The target was a rhodanese-related sulfurtransferase from Desulfocurvibacter africanus, possibly a single domain of the protein. The site was a surface of strands and loops, met by helices 1 and 4 of an 88-residue minibinder.

Target sequence: MVKTEYEGEFGETINRPMTDPRNIQEMDAGVLFNRVGEVTILDVREKGDYAAEPSMIEGAIRVDPDNLSWLDGYSKNTLYVLYCKHPNCDTSRRIAGQMRARGFNNVQILRGGIDAWAKAGHPMSSEQ

Starting binder: SEDEEIYKEAREAFRELQRMIRNGASPERAKEKLREFLERFREALGISEEEIDELVNSPEGPEEFLRVMLRALRGMRRRLERREEAAQ

Modelled complex:
Amino acid sequence: MVKTEYEGEFGETINRPMTDPRNIQEMDAGVLFNRVGEVTILDVREKGDYAAEPSMIEGAIRVDPDNLSWLDGYSKNTLYVLYCKHPNCDTSRRIAGQMRARGFNNVQILRGGIDAWAKAGHPMSSEQ
Amino acid sequence: SEDEEIYKEAREAFRELQRMIRNGASPERAKEKLREFLERFREALGISEEEIDELVNSPEGPEEFLRVMLRALRGMRRRLERREEAAQ
Repeated sequence: MVKTEYEGEFGETINRPMTDPRNIQEMDAGVLFNRVGEVTILDVREKGDYAAEPSMIEGAIRVDPDNLSWLDGYSKNTLYVLYCKHPNCDTSRRIAGQMRARGFNNVQILRGGIDAWAKAGHPMSSEQ
Repeated sequence: SEDEEIYKEAREAFRELQRMIRNGASPERAKEKLREFLERFREALGISEEEIDELVNSPEGPEEFLRVMLRALRGMRRRLERREEAAQ
């Protein structure tokens, strides 16, 4: 039996390095909606995307996608779900990989980004 | 309504902690803010002082205190919605 760090969503065994962004599990918007308050949601959109539409997933924390010093003191035992703008945006995968490299082993990304959340009609908010 | 105003105030308190954490608030400051929130909204939340102590003493990271507050806020909304339905 090959040892794995996690099992894929369809039951397959995934055997990749912990820091490989392809090892990052994805979560559907509907699943995330039902788990708000149980996970930490991080808005890691690039600054231009955030500035253009500063509405956020309700309950999310907006963080600096270019400097991860905000991670100092965050719990490594928490499940984090990161999101960026689009299904094809790489920022959330990159940051999830960087978090894993720092010992944050419970990191997933929102499938389809905030666009999928908004399309599903789930709650949005702004910090302002 | 009075319930809507209470919920709006609770959401504002949540956003304040959210900003504090974004700005690097220590776990100790986040804990203080969570306790203030739970005490201020205790009746709307339906919790006891003993439950407040349990809720504020288990988290360690600043983001964990925010997550507890968010869960409480969602519970408050459900309680207020049930009260509104029962009154119809």

All structures and outcomes here were computed, not measured by experiment. Each trial edited the template, meaning the best design so far. Residues belong to the binder unless marked as the target's.

Trial 1 made Q18K and R67L. Q18 had hydrogen-bonded to the backbone of target A60, while R67 had lain against target G37, E38 and V39 and bonded to target T40 and T78. Binding was expected to stay level with the template. K18 kept its bond and added a salt bridge to target E127. L67 kept only the packing, but E64 picked up target T78, so gains may have offset losses.

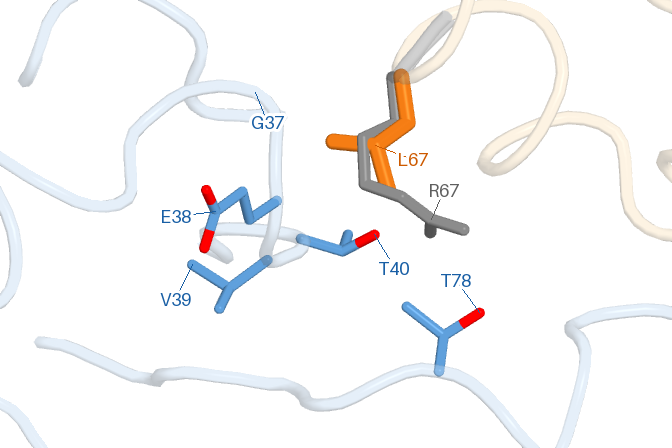
R67L beside target G37, E38, V39, T40 and T78, with the old side chain gray, the new one orange and target residues blue. In every panel, a dashed line is a polar contact in that particular model; some don't hold up in repeat predictions, and the text doesn't count them.

Trial 2 made R22Q. R22 had formed a salt bridge with target E127 but pressed against the like charge of target R62. Predicted binding got far better, and this became the template. Q22 rested on target I61 and R62 and hydrogen-bonded to the latter's backbone. Removing the repulsion and adding that bond probably outweighed the lost salt bridge.

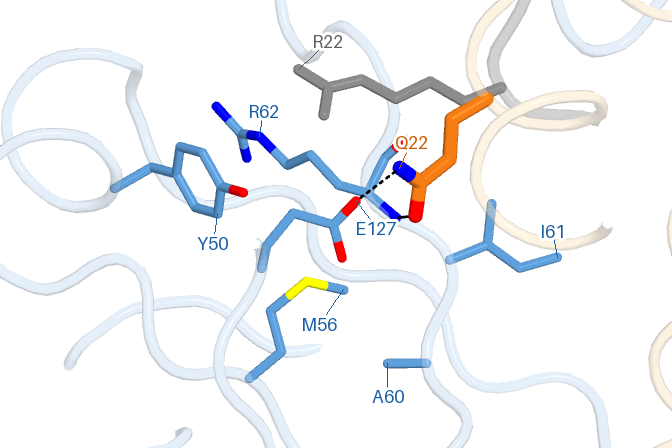
R22Q with target I61, R62 and E127.

Trial 3 made E64R and R67S. E64 had rested on target S75, and R67 had spanned target G37 to T40 and reached T78. The calculations indicated that the pair strongly disfavored complex formation. No reliable pose emerged, so the charge reversal and the shortened side chain could not be judged separately.

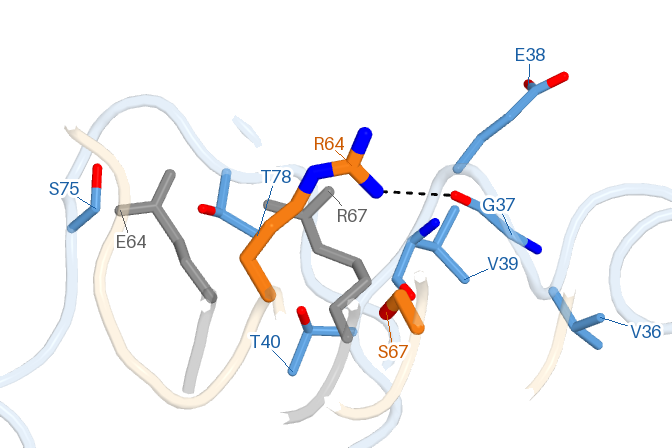
E64R and R67S with target G37, T40, S75 and T78.

Trial 4 made G46E and R74K. G46, in a loop, had no lasting contact with the target, and R74 had leaned on target V36. Predicted binding improved, and both edits entered the template. K74 still leaned on target V36 and E46 made no stable contact, so the contacts did not explain the gain.

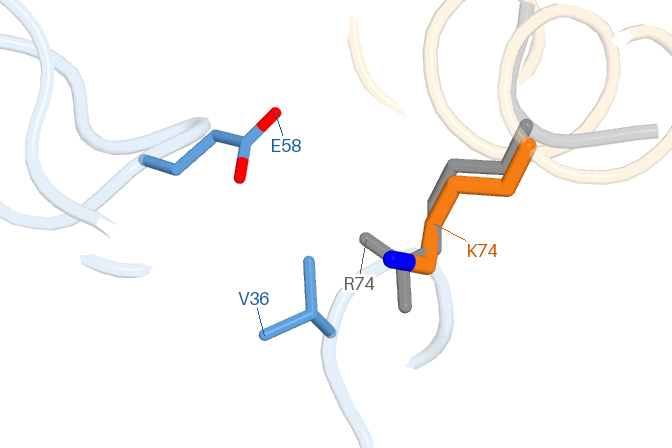
R74K with target V36 and E58.

Trial 5 made Q22L and L66V. Q22 had bonded to the backbone of target R62, and L66 had packed against target I61. Binding was expected to decrease. Both new residues touched target I61, but the bond was gone and I21, L70 and K74 lost packing, though K74 found the backbone of target N34. Leucine's inability to form a side-chain hydrogen bond and valine's shorter reach could each have contributed.

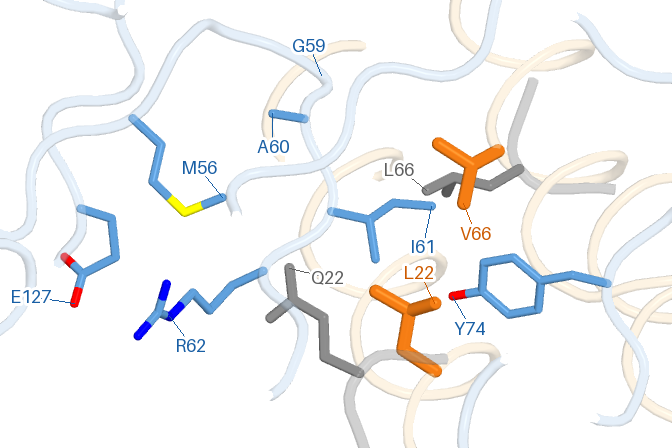
Q22L and L66V with target I61, R62 and Y74.

Trial 6 made L66K, replacing the leucine that sat against target I61. Modelled binding got far worse. The variant had no dependable pose, plausibly because a charge was costly to bury against a hydrophobic side chain.

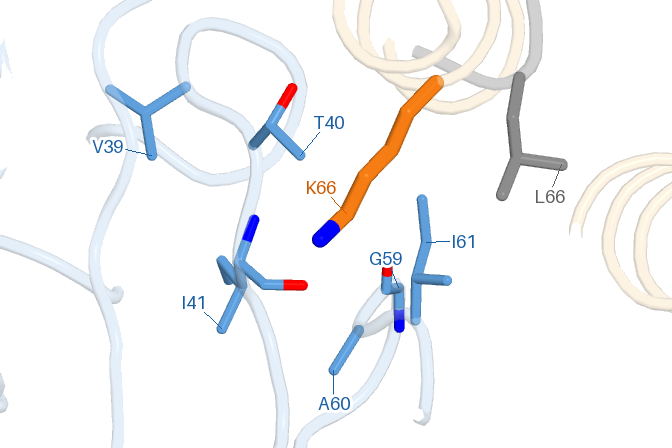
L66K overlaid on the earlier design's pose, with target V39, I41 and I61.

Trial 7 made Q18R, at the glutamine bonded to the backbone of target A60. The calculations indicated a roughly neutral effect on complex formation. R18 kept that bond, lay on target M56 and bonded to target S125 and S126, while Q22 replaced I21 against target I61. The added bonds may have been little better than those the same groups could make with water.

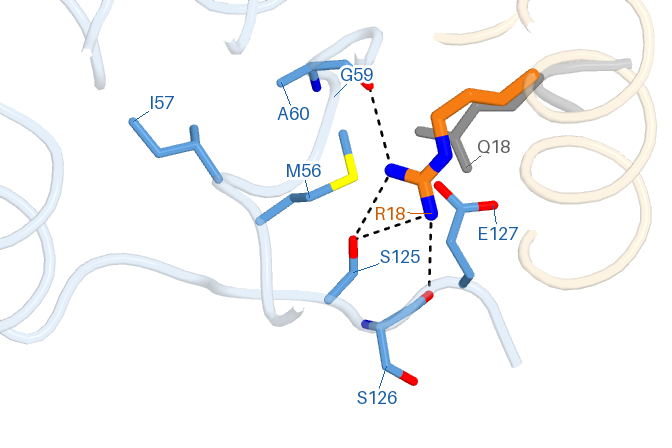
Q18R with target M56, A60, S125 and S126.

Trial 8 combined Q18R with E85R. Q18 had held the backbone of target A60, and E85, on helix 4, had no regular partner on the target. Predicted binding was essentially unchanged. R18 now formed a salt bridge with target E127, and R85 stayed out of contact. As in trial 1, that bridge brought no evident advantage.

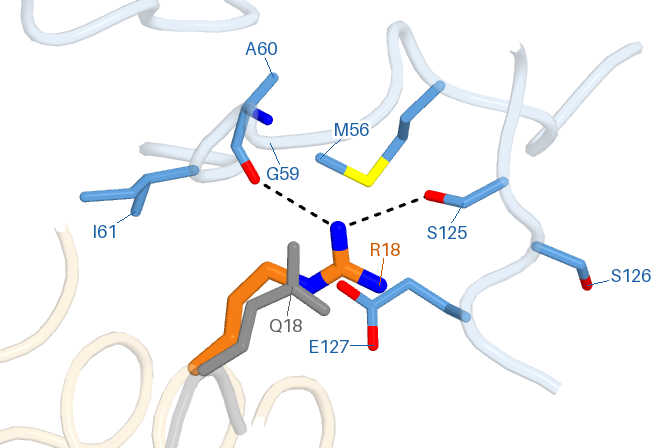
Q18R with target M56, A60, S125 and E127.

Trial 9 made P62M and L70F. P62 had sat against target Y74, and L70 against target V36 and G37. Binding was expected to fall below the template's. M62 added packing and a backbone bond with target G73, and F70 traded target G37 for E58 and G59, but I21 and K74 lost their packing. Either bulkier residue may have disturbed the fit nearby.

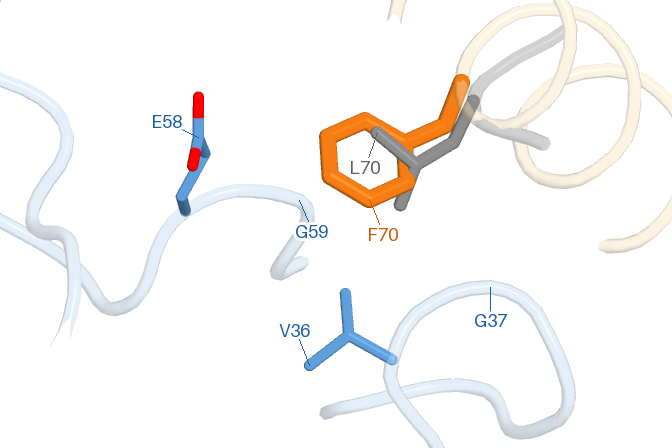
L70F with target V36, G37, E58 and G59.

Trial 10 made R67T, at the arginine that covered target G37 to V39 and bonded to target T40 and T78. Modelled binding stayed about where it was. T67 retained target G37, E38 and the T40 bond, while E64 bonded to target S75 and T78. A smaller residue apparently sufficed when a neighbor took up some of its work.

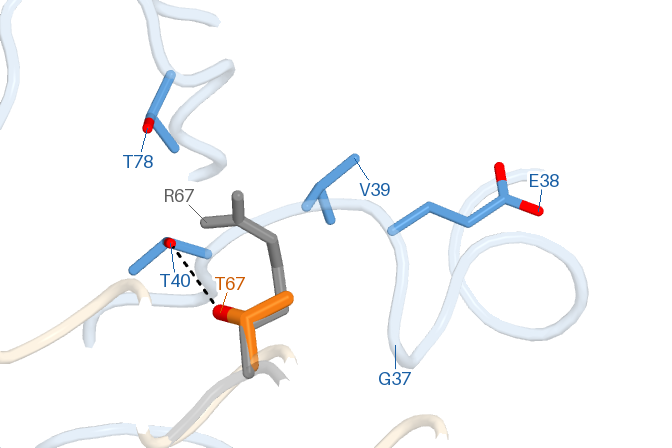
R67T with target G37, E38, T40 and T78.

Trial 11 made F14Y, where the phenylalanine had lain over target G59. The calculations indicated little effect on complex formation. Y14 only grazed that glycine, and L70 lost target V36, suggesting some tolerance for looser packing here.

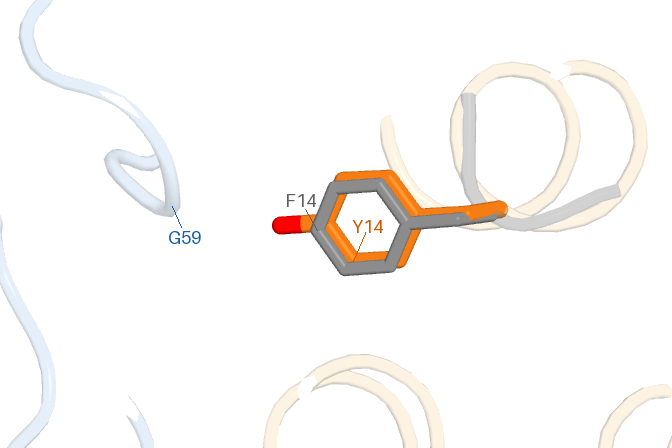
F14Y with target G59.

Trial 12 made Q18R and G61A. Q18 had bonded to the backbone of target A60, and the loop residue G61 had just brushed target G73 and S75. Predicted binding was again about the same. R18 added target M56 and S125. A61 settled against target Y74 and S75, but P62 lost that tyrosine, so packing seemed to have moved rather than grown.

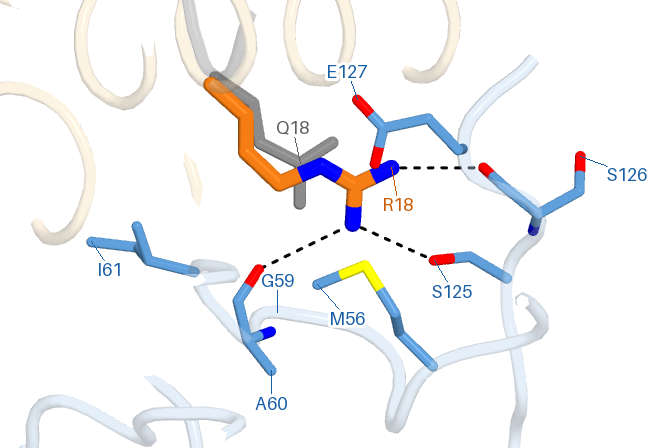
Q18R with target M56, A60 and S125.

Trial 13 made Q22M, at the glutamine that lay on target R62 and bonded to its backbone. Binding was expected to weaken. M22 packed against target I61 and R62 without the bond. This lone edit suggested that hydrophobic contact could not replace the polar link, consistent with trial 5.

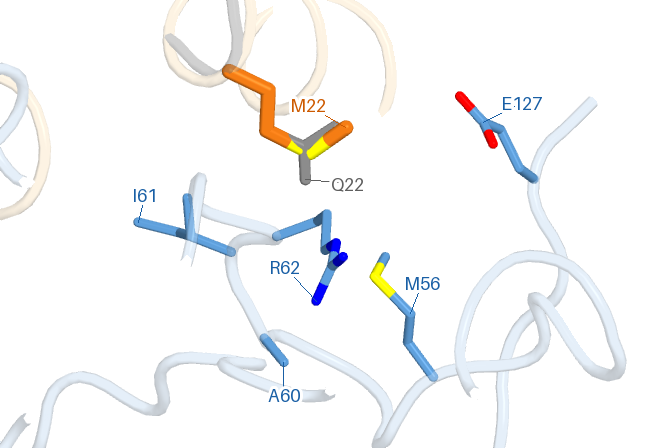
Q22M with target I61 and R62.

Trial 14 made R67N and K74M. R67 had stretched across target G37 to T40 and T78, and K74 had rested on target V36. Modelled binding held steady. N67 bonded to target T40 and the backbone of target V39, E63 took over target T78, and M74 kept target V36. The contact at position 74 apparently needed no charge.

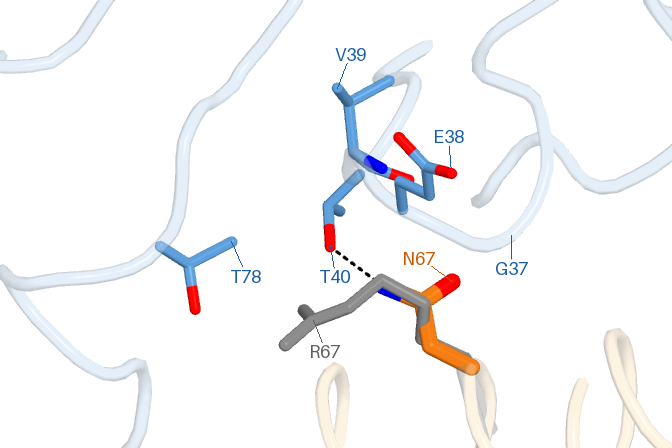
R67N with target G37, V39, T40 and T78.

Trial 15 made F14E and P62E. F14 had covered target G59, and P62 had met target Y74. The calculations indicated that complex formation was heavily disfavored. Neither glutamate held a contact, the binder shifted, and Q22 and R67 lost their bonds to target R62 and T78. Charges were probably poor substitutes at one or both of these nonpolar contacts.

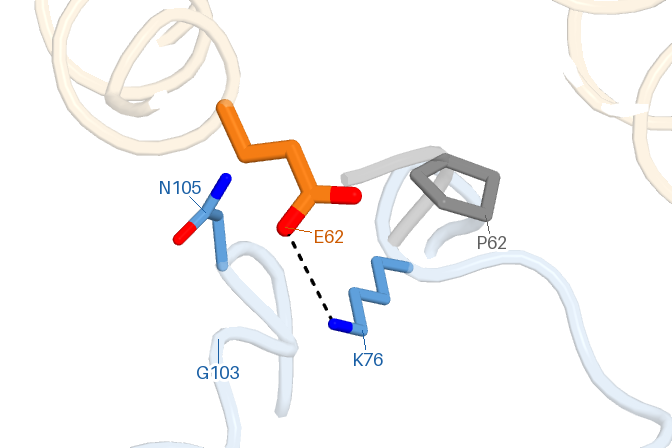
P62E, with the old binder overlaid on the new pose, and target K76, G103 and N105.

Trial 16 made L66F and R67A. L66 had met target I61, and R67 had packed along target G37 to V39 and bonded to target T40 and T78. Predicted binding was greatly reduced. The pose moved, leaving F66 on target I61 and A67 scarcely reaching target G37. Crowding by the ring, the loss of side-chain contacts at 67, or both may have been responsible.

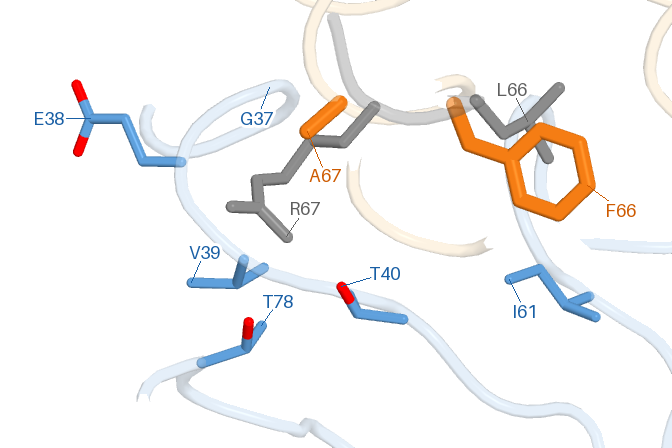
L66F and R67A with target G37, T40, I61 and T78.

Trial 17 made Q22E and R71K. Q22 and R71 had bonded to the backbones of target R62 and G37, respectively. Binding was expected to match the template's. E22 preserved its bond, while K71 hardly reached target G37 and R67 lost target T40. Glutamate probably served as glutamine had, though any benefit from its charge could have been masked by R71K.

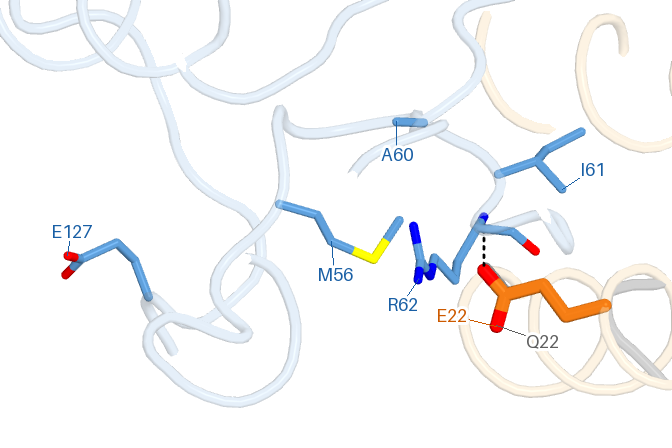
Q22E with target I61, R62 and E127.

The best design overall came from trial 4 and carried R22Q, G46E and R74K. Its predicted binding was far better than the start's, and its interface was modelled with confidence.

Final binder: SEDEEIYKEAREAFRELQRMIQNGASPERAKEKLREFLERFREALEISEEEIDELVNSPEGPEEFLRVMLRALKGMRRRLERREEAAQ

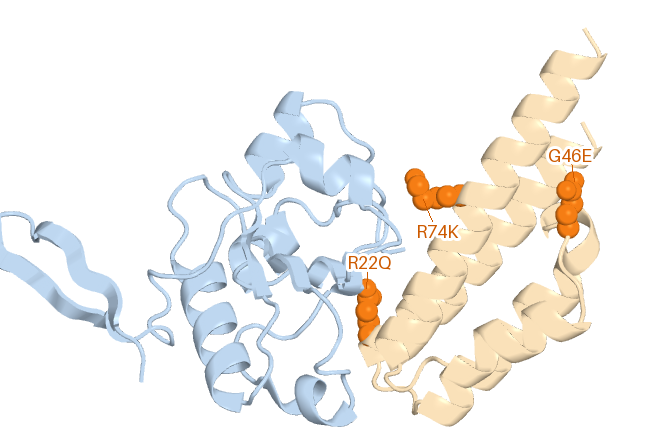
The whole final complex, with the target pale blue, the binder pale orange and side chains that differ from the start as orange spheres.

For this target, the predictions favored a side chain at binder position 22 able to hydrogen-bond to the backbone of target R62: glutamine, or possibly glutamate, rather than a positive or hydrophobic residue. They favored leucine at 66 against target I61, with I21 alongside, and disfavored lysine there. Valine and phenylalanine at 66 also fared poorly, though only in paired edits. An aromatic residue at 14 over target G59, proline at 62 on target Y74 and leucine at 70 on target V36 and G37 completed the preferred packing. The models argued against glutamates at 14 and 62 together, and against enlarging 62 and 70 together.

E63, bonded to target S75 and Y80, and E64 were retained, but neither was tested alone. Position 67 accepted arginine, leucine, threonine or asparagine along target G37 to T40, whereas serine and alanine appeared only in pairs predicted to bind far worse. Position 74 took lysine or methionine against target V36. At 18, glutamine, lysine and arginine all held the backbone of target A60, and the extra contacts of the longer side chains brought no predicted gain.